The target is a Ribonucleases P/MRP subunit Pop8-like domain-containing protein from Apatococcus.

Target sequence: MNDAEAKELPGRPKGTPRCLSSSQTTLQLAVLFEGRERTLRQQALAKLLQASLKQLYGVIGGAVAFDILSYDEMSASARIQVNSRDELKLKTAAAVVSSHQGTPCLIQVRPTLPLS

The starting design is a helical minibinder of 76 residues: SEEREEAIEKLEEKAEELKDENPVLAALLVAIVKHVKVFKSEEKRKEAIEQLKEEVLELGGDMEEVREAIKKVIEN

The two are predicted to dock like this:
């Protein structure tokens, strides 16, 4: 029996919606600038991530929904919530950023566990 | 160092090879090169590159030549 057509059907859980309710992840991002420190506003971080997602995955694949839960301008740190299935896309989009408005920067994605 | 520059060239060549069949992996390799070139701080370079290396490995870029080139960039 071939179930290839079943794979194309929506993978919606039936009966118990447990995977949707537990599929959110929170990432911690920190933006670092080289020798000349620049501030980055929350909206600019969001646009930077959105542009990177679009560049990497196209208009459709890069349309990842994420929510910046908090942003601390002093430490250039953000807590961002995203569906777990899109976590890798967002981490990759952040990791490939190398500049903002001509100024070198990087975006560190911190794990939920402390970095050793 | 010349070992680092050779490793950079290998990463750039591999990124060009992968550009059509795995553009996300190719972009990660280019990002490693960019971070090496733009950051003077060895500590920040190393942190950025270790993060990028983990992403490369998750996307199926665990090829001997890529892994060795990234290691040389980190260590040199």
């Amino acid at each position: 029996m071939n179930d290839a057509e079943a794979k194309e059907l929506p993978g919606r859980p039936k009966g118990t919606p447990r995977c949707l309710s537990s599929s959110q992840t929170t990432l911690q991002l920190a933006v670092l600038f080289e020798g000349r420190e620049r501030t980055l506003r929350q909206q600019a971080l969001a646009k930077l991530l959105q542009a990177s997602l679009k560049q990497l995955y196209g208009v459709i694949g890069g349309a990842v929904a994420f929510d910046i839960l908090s942003y601390d301008e002093m430490s250039a740190s953000a807590r961002i919530q995203v569906n777990s299935r899109d976590e890798l896309k967002l981490k990759t989009a952040a990791a490939v950023v190398s500049s903002h408005q001509g100024t070198p920067c990087l975006i560190q994605v911190r794990p939920t566990l402390p970095l050793s | 160092s010349e070992e680092r520059e050779e490793a950079i060239e290998k990463l750039e060549e591999k990124a060009e090879e992968l550009k059509d069949e795995n553009p996300v992996l190719a972009a990660l390799l280019v990002a490693i090169v960019k971070h090496v070139k733009v950051f003077k701080s060895e500590e920040k370079r190393k942190e950025a590159i270790e993060q990028l290396k983990e992403e490369v490995l998750e996307l199926g870029g665990d090829m001997e030549e890529v892994r060795e080139a990234i290691k040389k960039v980190i260590e040199n």

The site on the target has a helical side, including Y57 and the stretch from L88 to V96, and a strand side, including L32, F33 and C105 to V109. Target loops add E34, V97, S98 and P104. The binder meets this surface with helices 2 and 3 and the loop between them. All structures and changes in binding described here are computed, and none has been checked by measurement.

## Candidate 1

Problem: What happens when the starting design takes V38I in helix 2 and E47K in helix 3?

Solution: It is expected to be a much stronger binder, and becomes the current lead. Binder V38 touches target P104, while isoleucine, one carbon larger, reaches S98 too. Binder K47 gives up the glutamate's hydrogen bond to target Q108 and only grazes L32 and Q108. Better filling against the target loops may explain the gain, though the swaps are not tested separately.

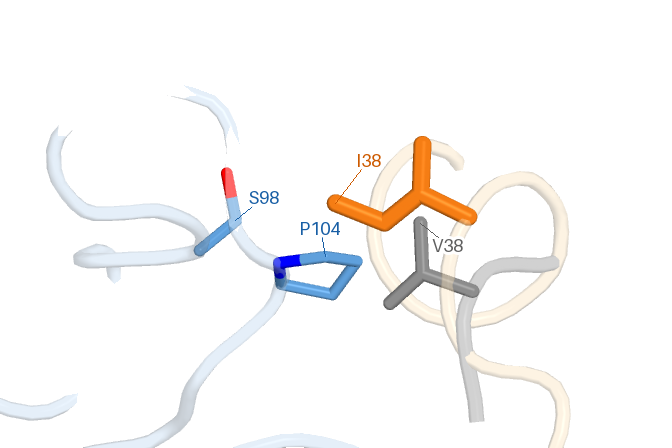
V38I beside target S98 and P104, with the old side chain gray, the new one orange and target residues blue. These views use one predicted model apiece and draw its polar contacts as dashes; some don't hold up in repeat predictions, and the text doesn't count them.

## Candidate 2

Problem: How does F39M, in the binder's connecting loop, fare?

Solution: A stronger binder is expected, so the swap is kept. Methionine retains the phenylalanine's contacts with target E34, P104 and C105 but leaves L106, which binder H35 and K44 now touch. A flexible chain may let these neighbors settle better than a rigid ring does.

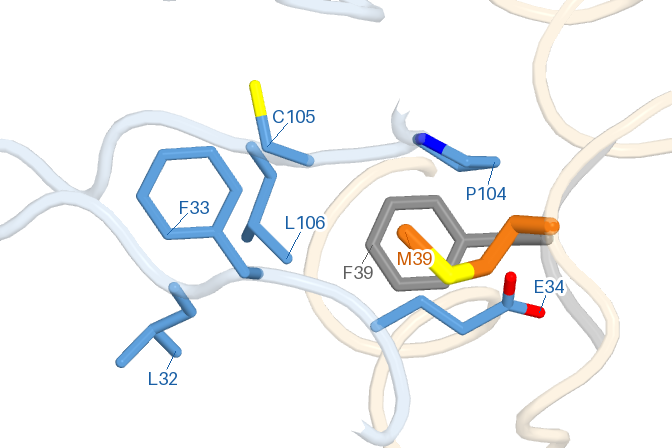
F39M among target L32, F33, E34, P104, C105 and L106.

## Candidate 3

Problem: What comes of combining K10E in helix 1, L28V in helix 2, S41D in the loop and E55T in helix 3?

Solution: This is expected to be a stronger binder, and all four swaps join the current lead. Binder D41 makes a backbone hydrogen bond to target E34, which serine only brushed. Binder V28 draws back from target T92 and V96, while binder T55 rests against target T92 without the glutamate's hydrogen bond or K91 contact. Position 10 makes no lasting contact either way. The loop bond may help, but no swap can take the credit alone.

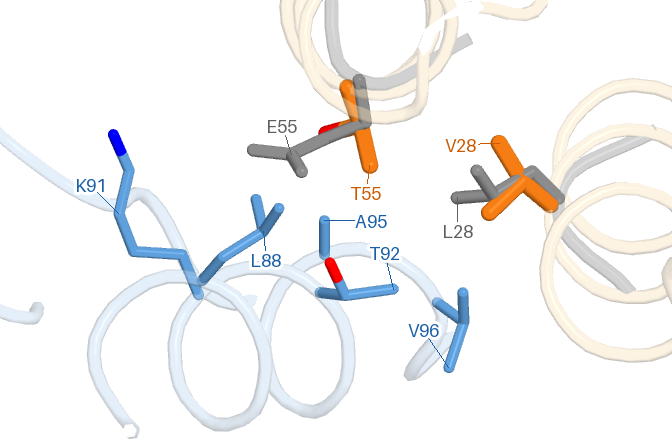
E55T and L28V facing target L88, K91, T92, A95 and V96.

## Candidate 4

Problem: What about V24A and I38L in helix 2, D41T in the loop and L59F in helix 3?

Solution: The candidate is expected to be a weaker binder and is set aside. Binder L38 loses target S98 and hardly reaches P104. Binder A24 keeps target Y57, T41 adds a hydrogen bond to target E34, and position 59 moves from target L88 to T92. Leucine's different branching at 38 is one plausible cause.

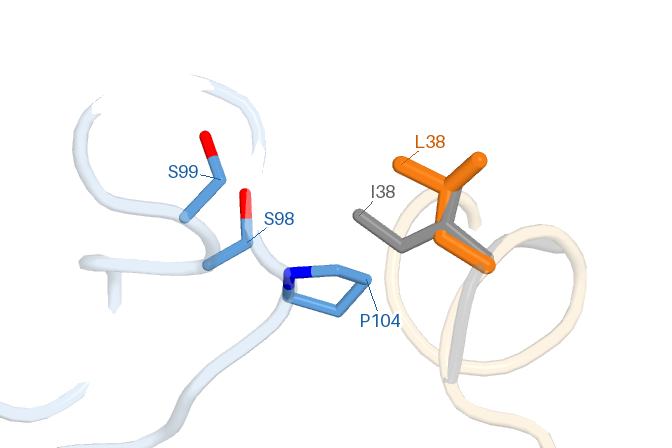
I38L near target S98, S99 and P104.

## Candidate 5

Problem: Does T55Q, in helix 3, make a difference?

Solution: Binding is expected to be about the same, so threonine stays. Glutamine keeps the contact with target T92, adds a hydrogen bond to it and reaches K91. The cost of ordering a longer polar chain may offset those additions.

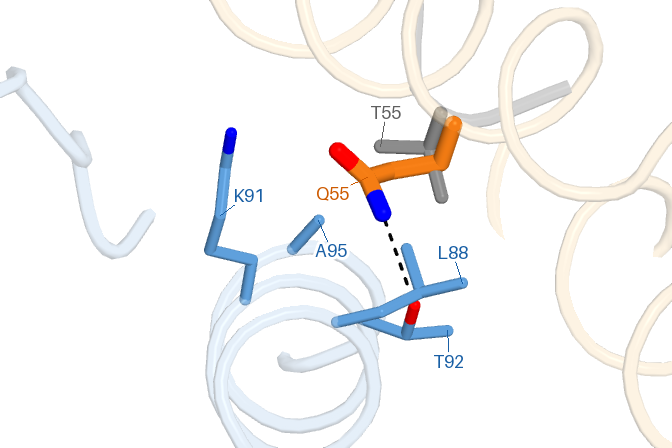
T55Q with target L88, K91, T92 and A95.

## Candidate 6

Problem: How does helix 3 respond to L52V with E58Y?

Solution: A weaker binder is expected, and neither swap is kept. Binder L52 spans target A95 and V96, whereas valine reaches only A95. Binder Y58 keeps target L88 but loses the salt bridge to K91. Binder Q51 and L59 also lose target A95 and L88, respectively. Shortening position 52 may loosen the hydrophobic fit along this helix.

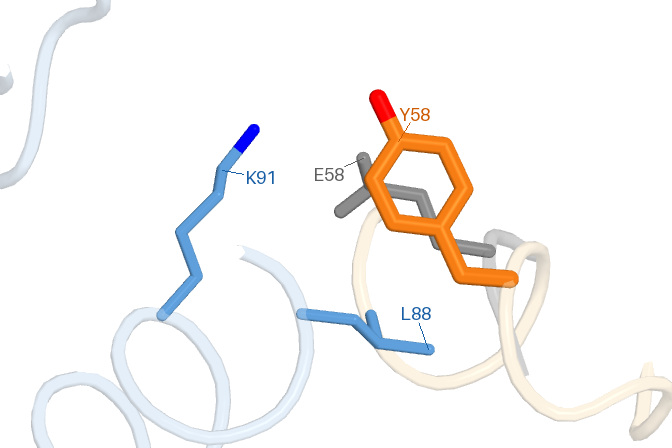
E58Y next to target L88 and K91.

## Candidate 7

Problem: What follows from V28H and K34P, both in helix 2?

Solution: The pair is expected to give a much weaker binder and is dropped. In the current lead, V28 skims target T92 and V96, and K34 lies against target S98. The candidate cannot be placed reliably, so its contacts are unknown. Proline lacks the backbone NH that a helix needs and may distort helix 2, though histidine could also be a poor fit.

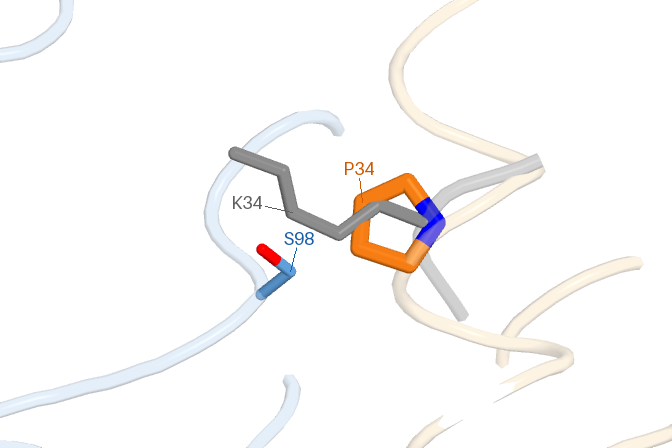
K34P near target S98, with the candidate laid onto the earlier design's pose.

## Candidate 8

Problem: What do V24I, H35W and I38W in helix 2 do alongside A48F in helix 3?

Solution: They are expected to make a much weaker binder, so the current lead stands. Binder W35 touches target C105 and L106 but loses the histidine's S98 contact and its hydrogen bond to the V97 backbone. Binder W38 keeps only target P104. Binder I24 adds target L56 and F48 stays on target L106, while binder M39 and K44 lose contacts. Three large rings probably crowd this patch.

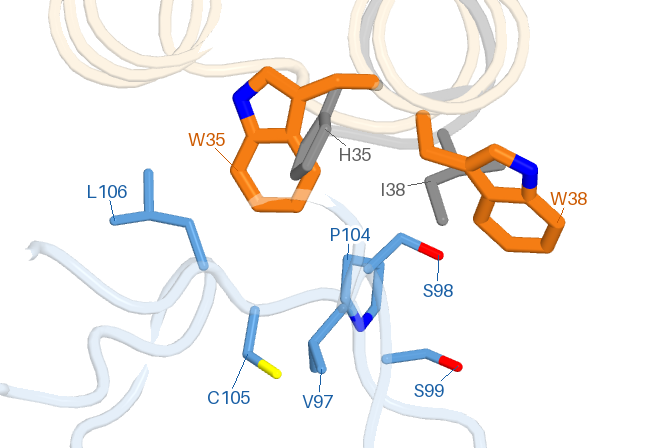
H35W and I38W with target V97, S98, S99, P104, C105 and L106.

## Candidate 9

Problem: Where do A31L in helix 2 and K40R in the loop take the design?

Solution: It is expected to be a weaker binder, and both are discarded. Each position keeps its partner, target V96 for 31 and target E34 for 40. However, binder H35 loses its bond to the target V97 backbone and its contact with L106. Leucine, one turn from H35, may prop the helix away from the surface.

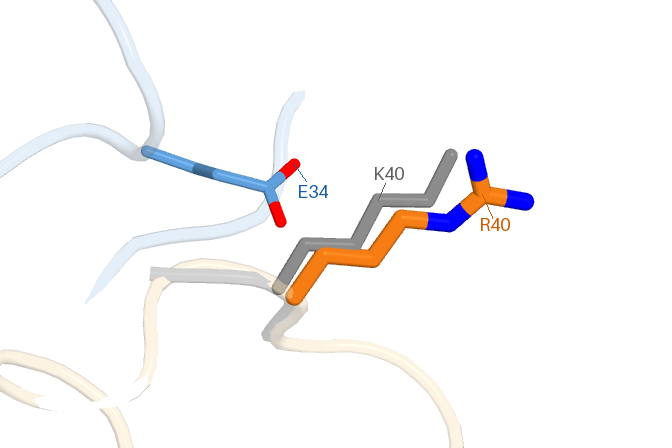
K40R beside target E34.

## Candidate 10

Problem: What is the effect of I38V in helix 2 with K44E in helix 3?

Solution: A much weaker binder is expected, leaving the current lead in place. The binder shifts, and position 38 trades target S98 and P104 for E34 and L106. Binder E44 bonds to target Q108 instead of the F33 backbone, and binder H35 switches from the backbone of target V97 to that of I107. A smaller residue at 38 and a new negative charge near target E34 could both contribute.

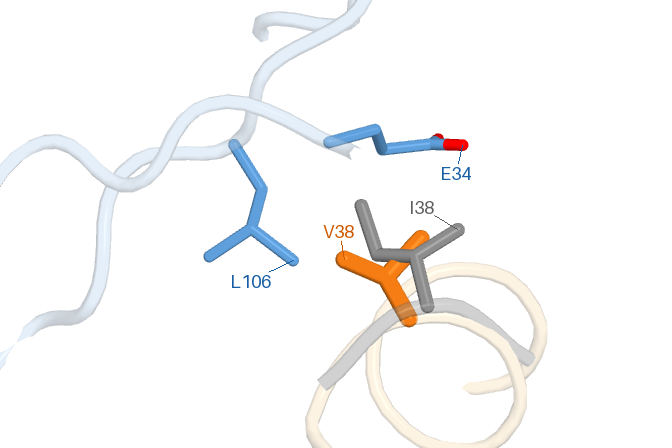
I38V with target E34 and L106, with the old binder laid onto the new pose.

## Candidate 11

Problem: How do A31K in helix 2, K44A and T55E in helix 3, and E75S in helix 4 work out?

Solution: The result is expected to be a much weaker binder and is not kept. No dependable arrangement of the complex emerges. In the current lead, A31, K44 and T55 meet target V96, F33 and T92, respectively, while binder E75 has no regular partner. A long, charged lysine against the hydrophobic target V96 is a likely difficulty.

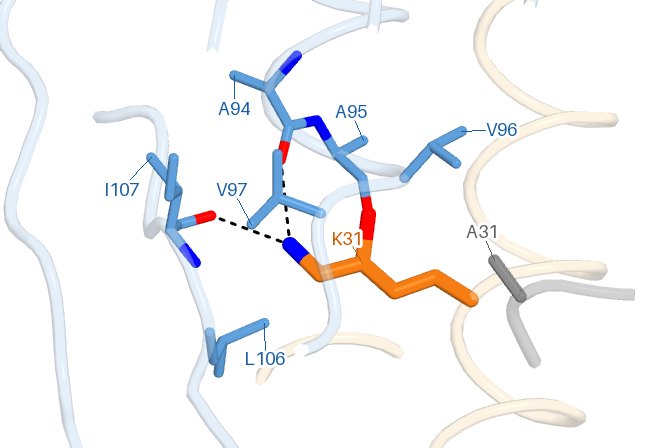
A31K among target A94, A95, V96, V97, L106 and I107.

## Candidate 12

Problem: What does E58S do alone in helix 3?

Solution: The expected binding is essentially unchanged, and glutamate stays. Serine loses the salt bridge to target K91 and most of the contact with L88. That bridge seems to add little, as is common when water competes for the charges.

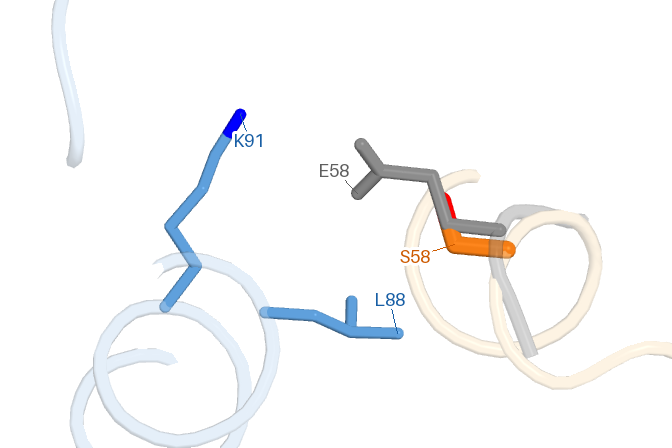
E58S opposite target L88 and K91.

## Candidate 13

Problem: What if the loop takes M39N and helix 3 takes L52M?

Solution: This candidate is expected to be a weaker binder and goes no further. Binder N39 loses target C105 and only brushes E34 and P104. Binder M52 holds target A95 but loses V96. Both swaps thin the nonpolar contact, so either could be responsible.

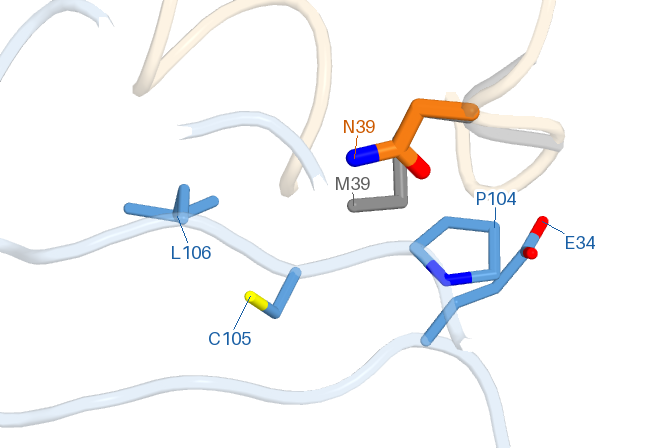
M39N with target E34, P104, C105 and L106.

## Candidate 14

Problem: How do K44I and E58D, both in helix 3, compare with the current lead?

Solution: A comparable binder is expected, and the swaps are not adopted. Binder I44 rests on target E34, giving up the lysine's L106 contact and its hydrogen bond to the F33 backbone. Binder D58 keeps target L88 without the K91 salt bridge. Neither polar link appears essential.

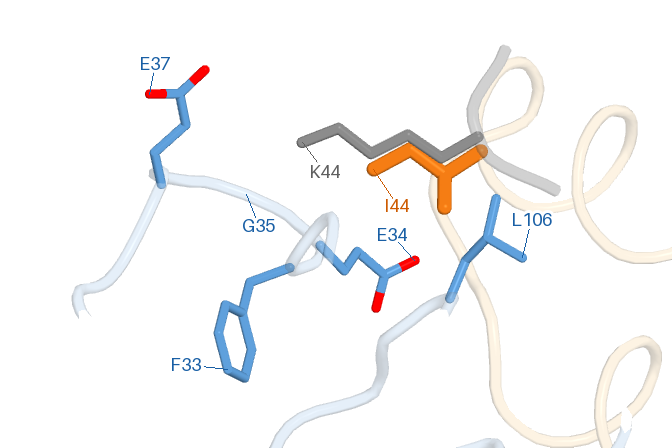
K44I near target F33, E34, G35, E37 and L106.

## Candidate 15

Problem: What results from V24L in helix 2, M39A in the loop, and K44Y and L52M in helix 3?

Solution: The set is expected to yield a much weaker binder and is dropped. Binder Y44 spreads over target L32 to E34 and P104 to L106, with new hydrogen bonds to the backbone, and binder L24 adds target T92. Yet binder A39 and M52 scarcely meet the target. The tyrosine's many contacts apparently cannot offset those losses, and its bulk may displace neighbors.

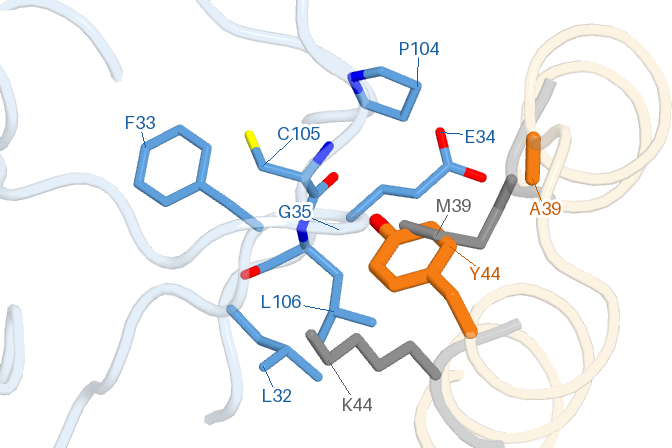
K44Y and M39A with target L32 to G35 and P104 to L106.

## Candidate 16

Problem: What happens with K40M in the loop and E58L in helix 3?

Solution: Binding is expected to stay about level, so the current lead remains. Binder M40 preserves both the contact and the backbone hydrogen bond with target E34, as suits a bond that needs no particular side chain. Binder L58 keeps target L88 and gives up the K91 salt bridge.

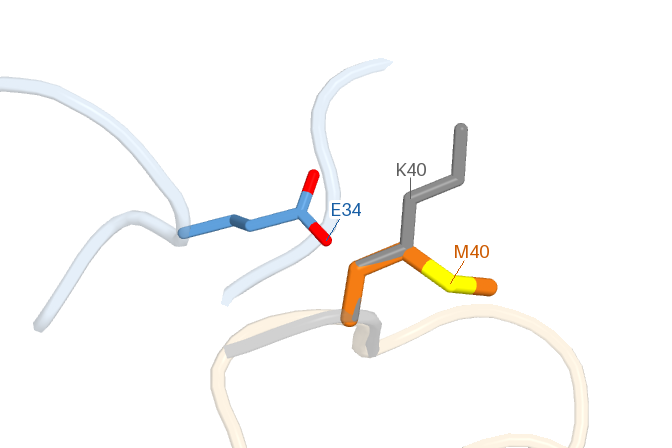
K40M alongside target E34.

## What this target wants

The best design is candidate 3, expected to be a much stronger binder than the start. It carries K10E, L28V, V38I, F39M, S41D, E47K and E55T.

Final sequence: SEEREEAIEELEEKAEELKDENPVLAAVLVAIVKHVKIMKDEEKRKKAIEQLKETVLELGGDMEEVREAIKKVIEN

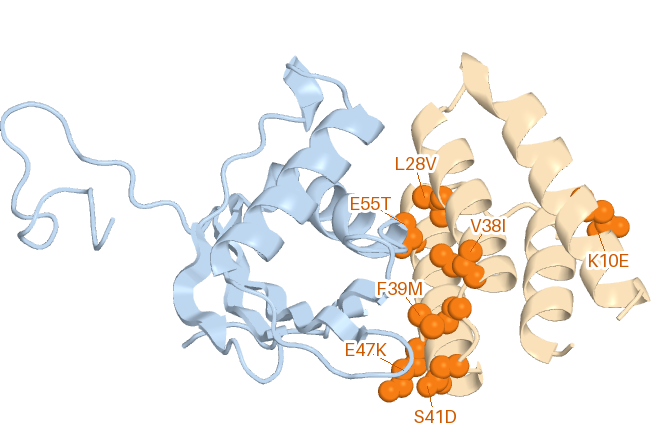
The final complex, with the target pale blue, the binder pale orange and side chains that differ from the start as orange spheres.

The predictions favor a close fit built from moderate side chains. On binder helix 2, that means a small A31 against target V96, H35 bonded to the target V97 backbone, and I38 spanning target S98 and P104. In the loop, they favor a flexible, nonpolar M39 and backbone bonds from positions 40 and 41 to target E34. On helix 3, L52 covers target A95 and V96, while Q51, never varied, bonds to the backbone of target I107 and V109. Of these preferences, only methionine over phenylalanine at 39 rests on a lone swap.

Binder positions 40, 44, 55 and 58 accept some substitutions with little predicted change. The predictions argue against proline in helix 2, bulky residues at binder positions 31, 35 and 38, and shorter side chains at 39 and 52, although each of these warnings comes from swaps made in combination.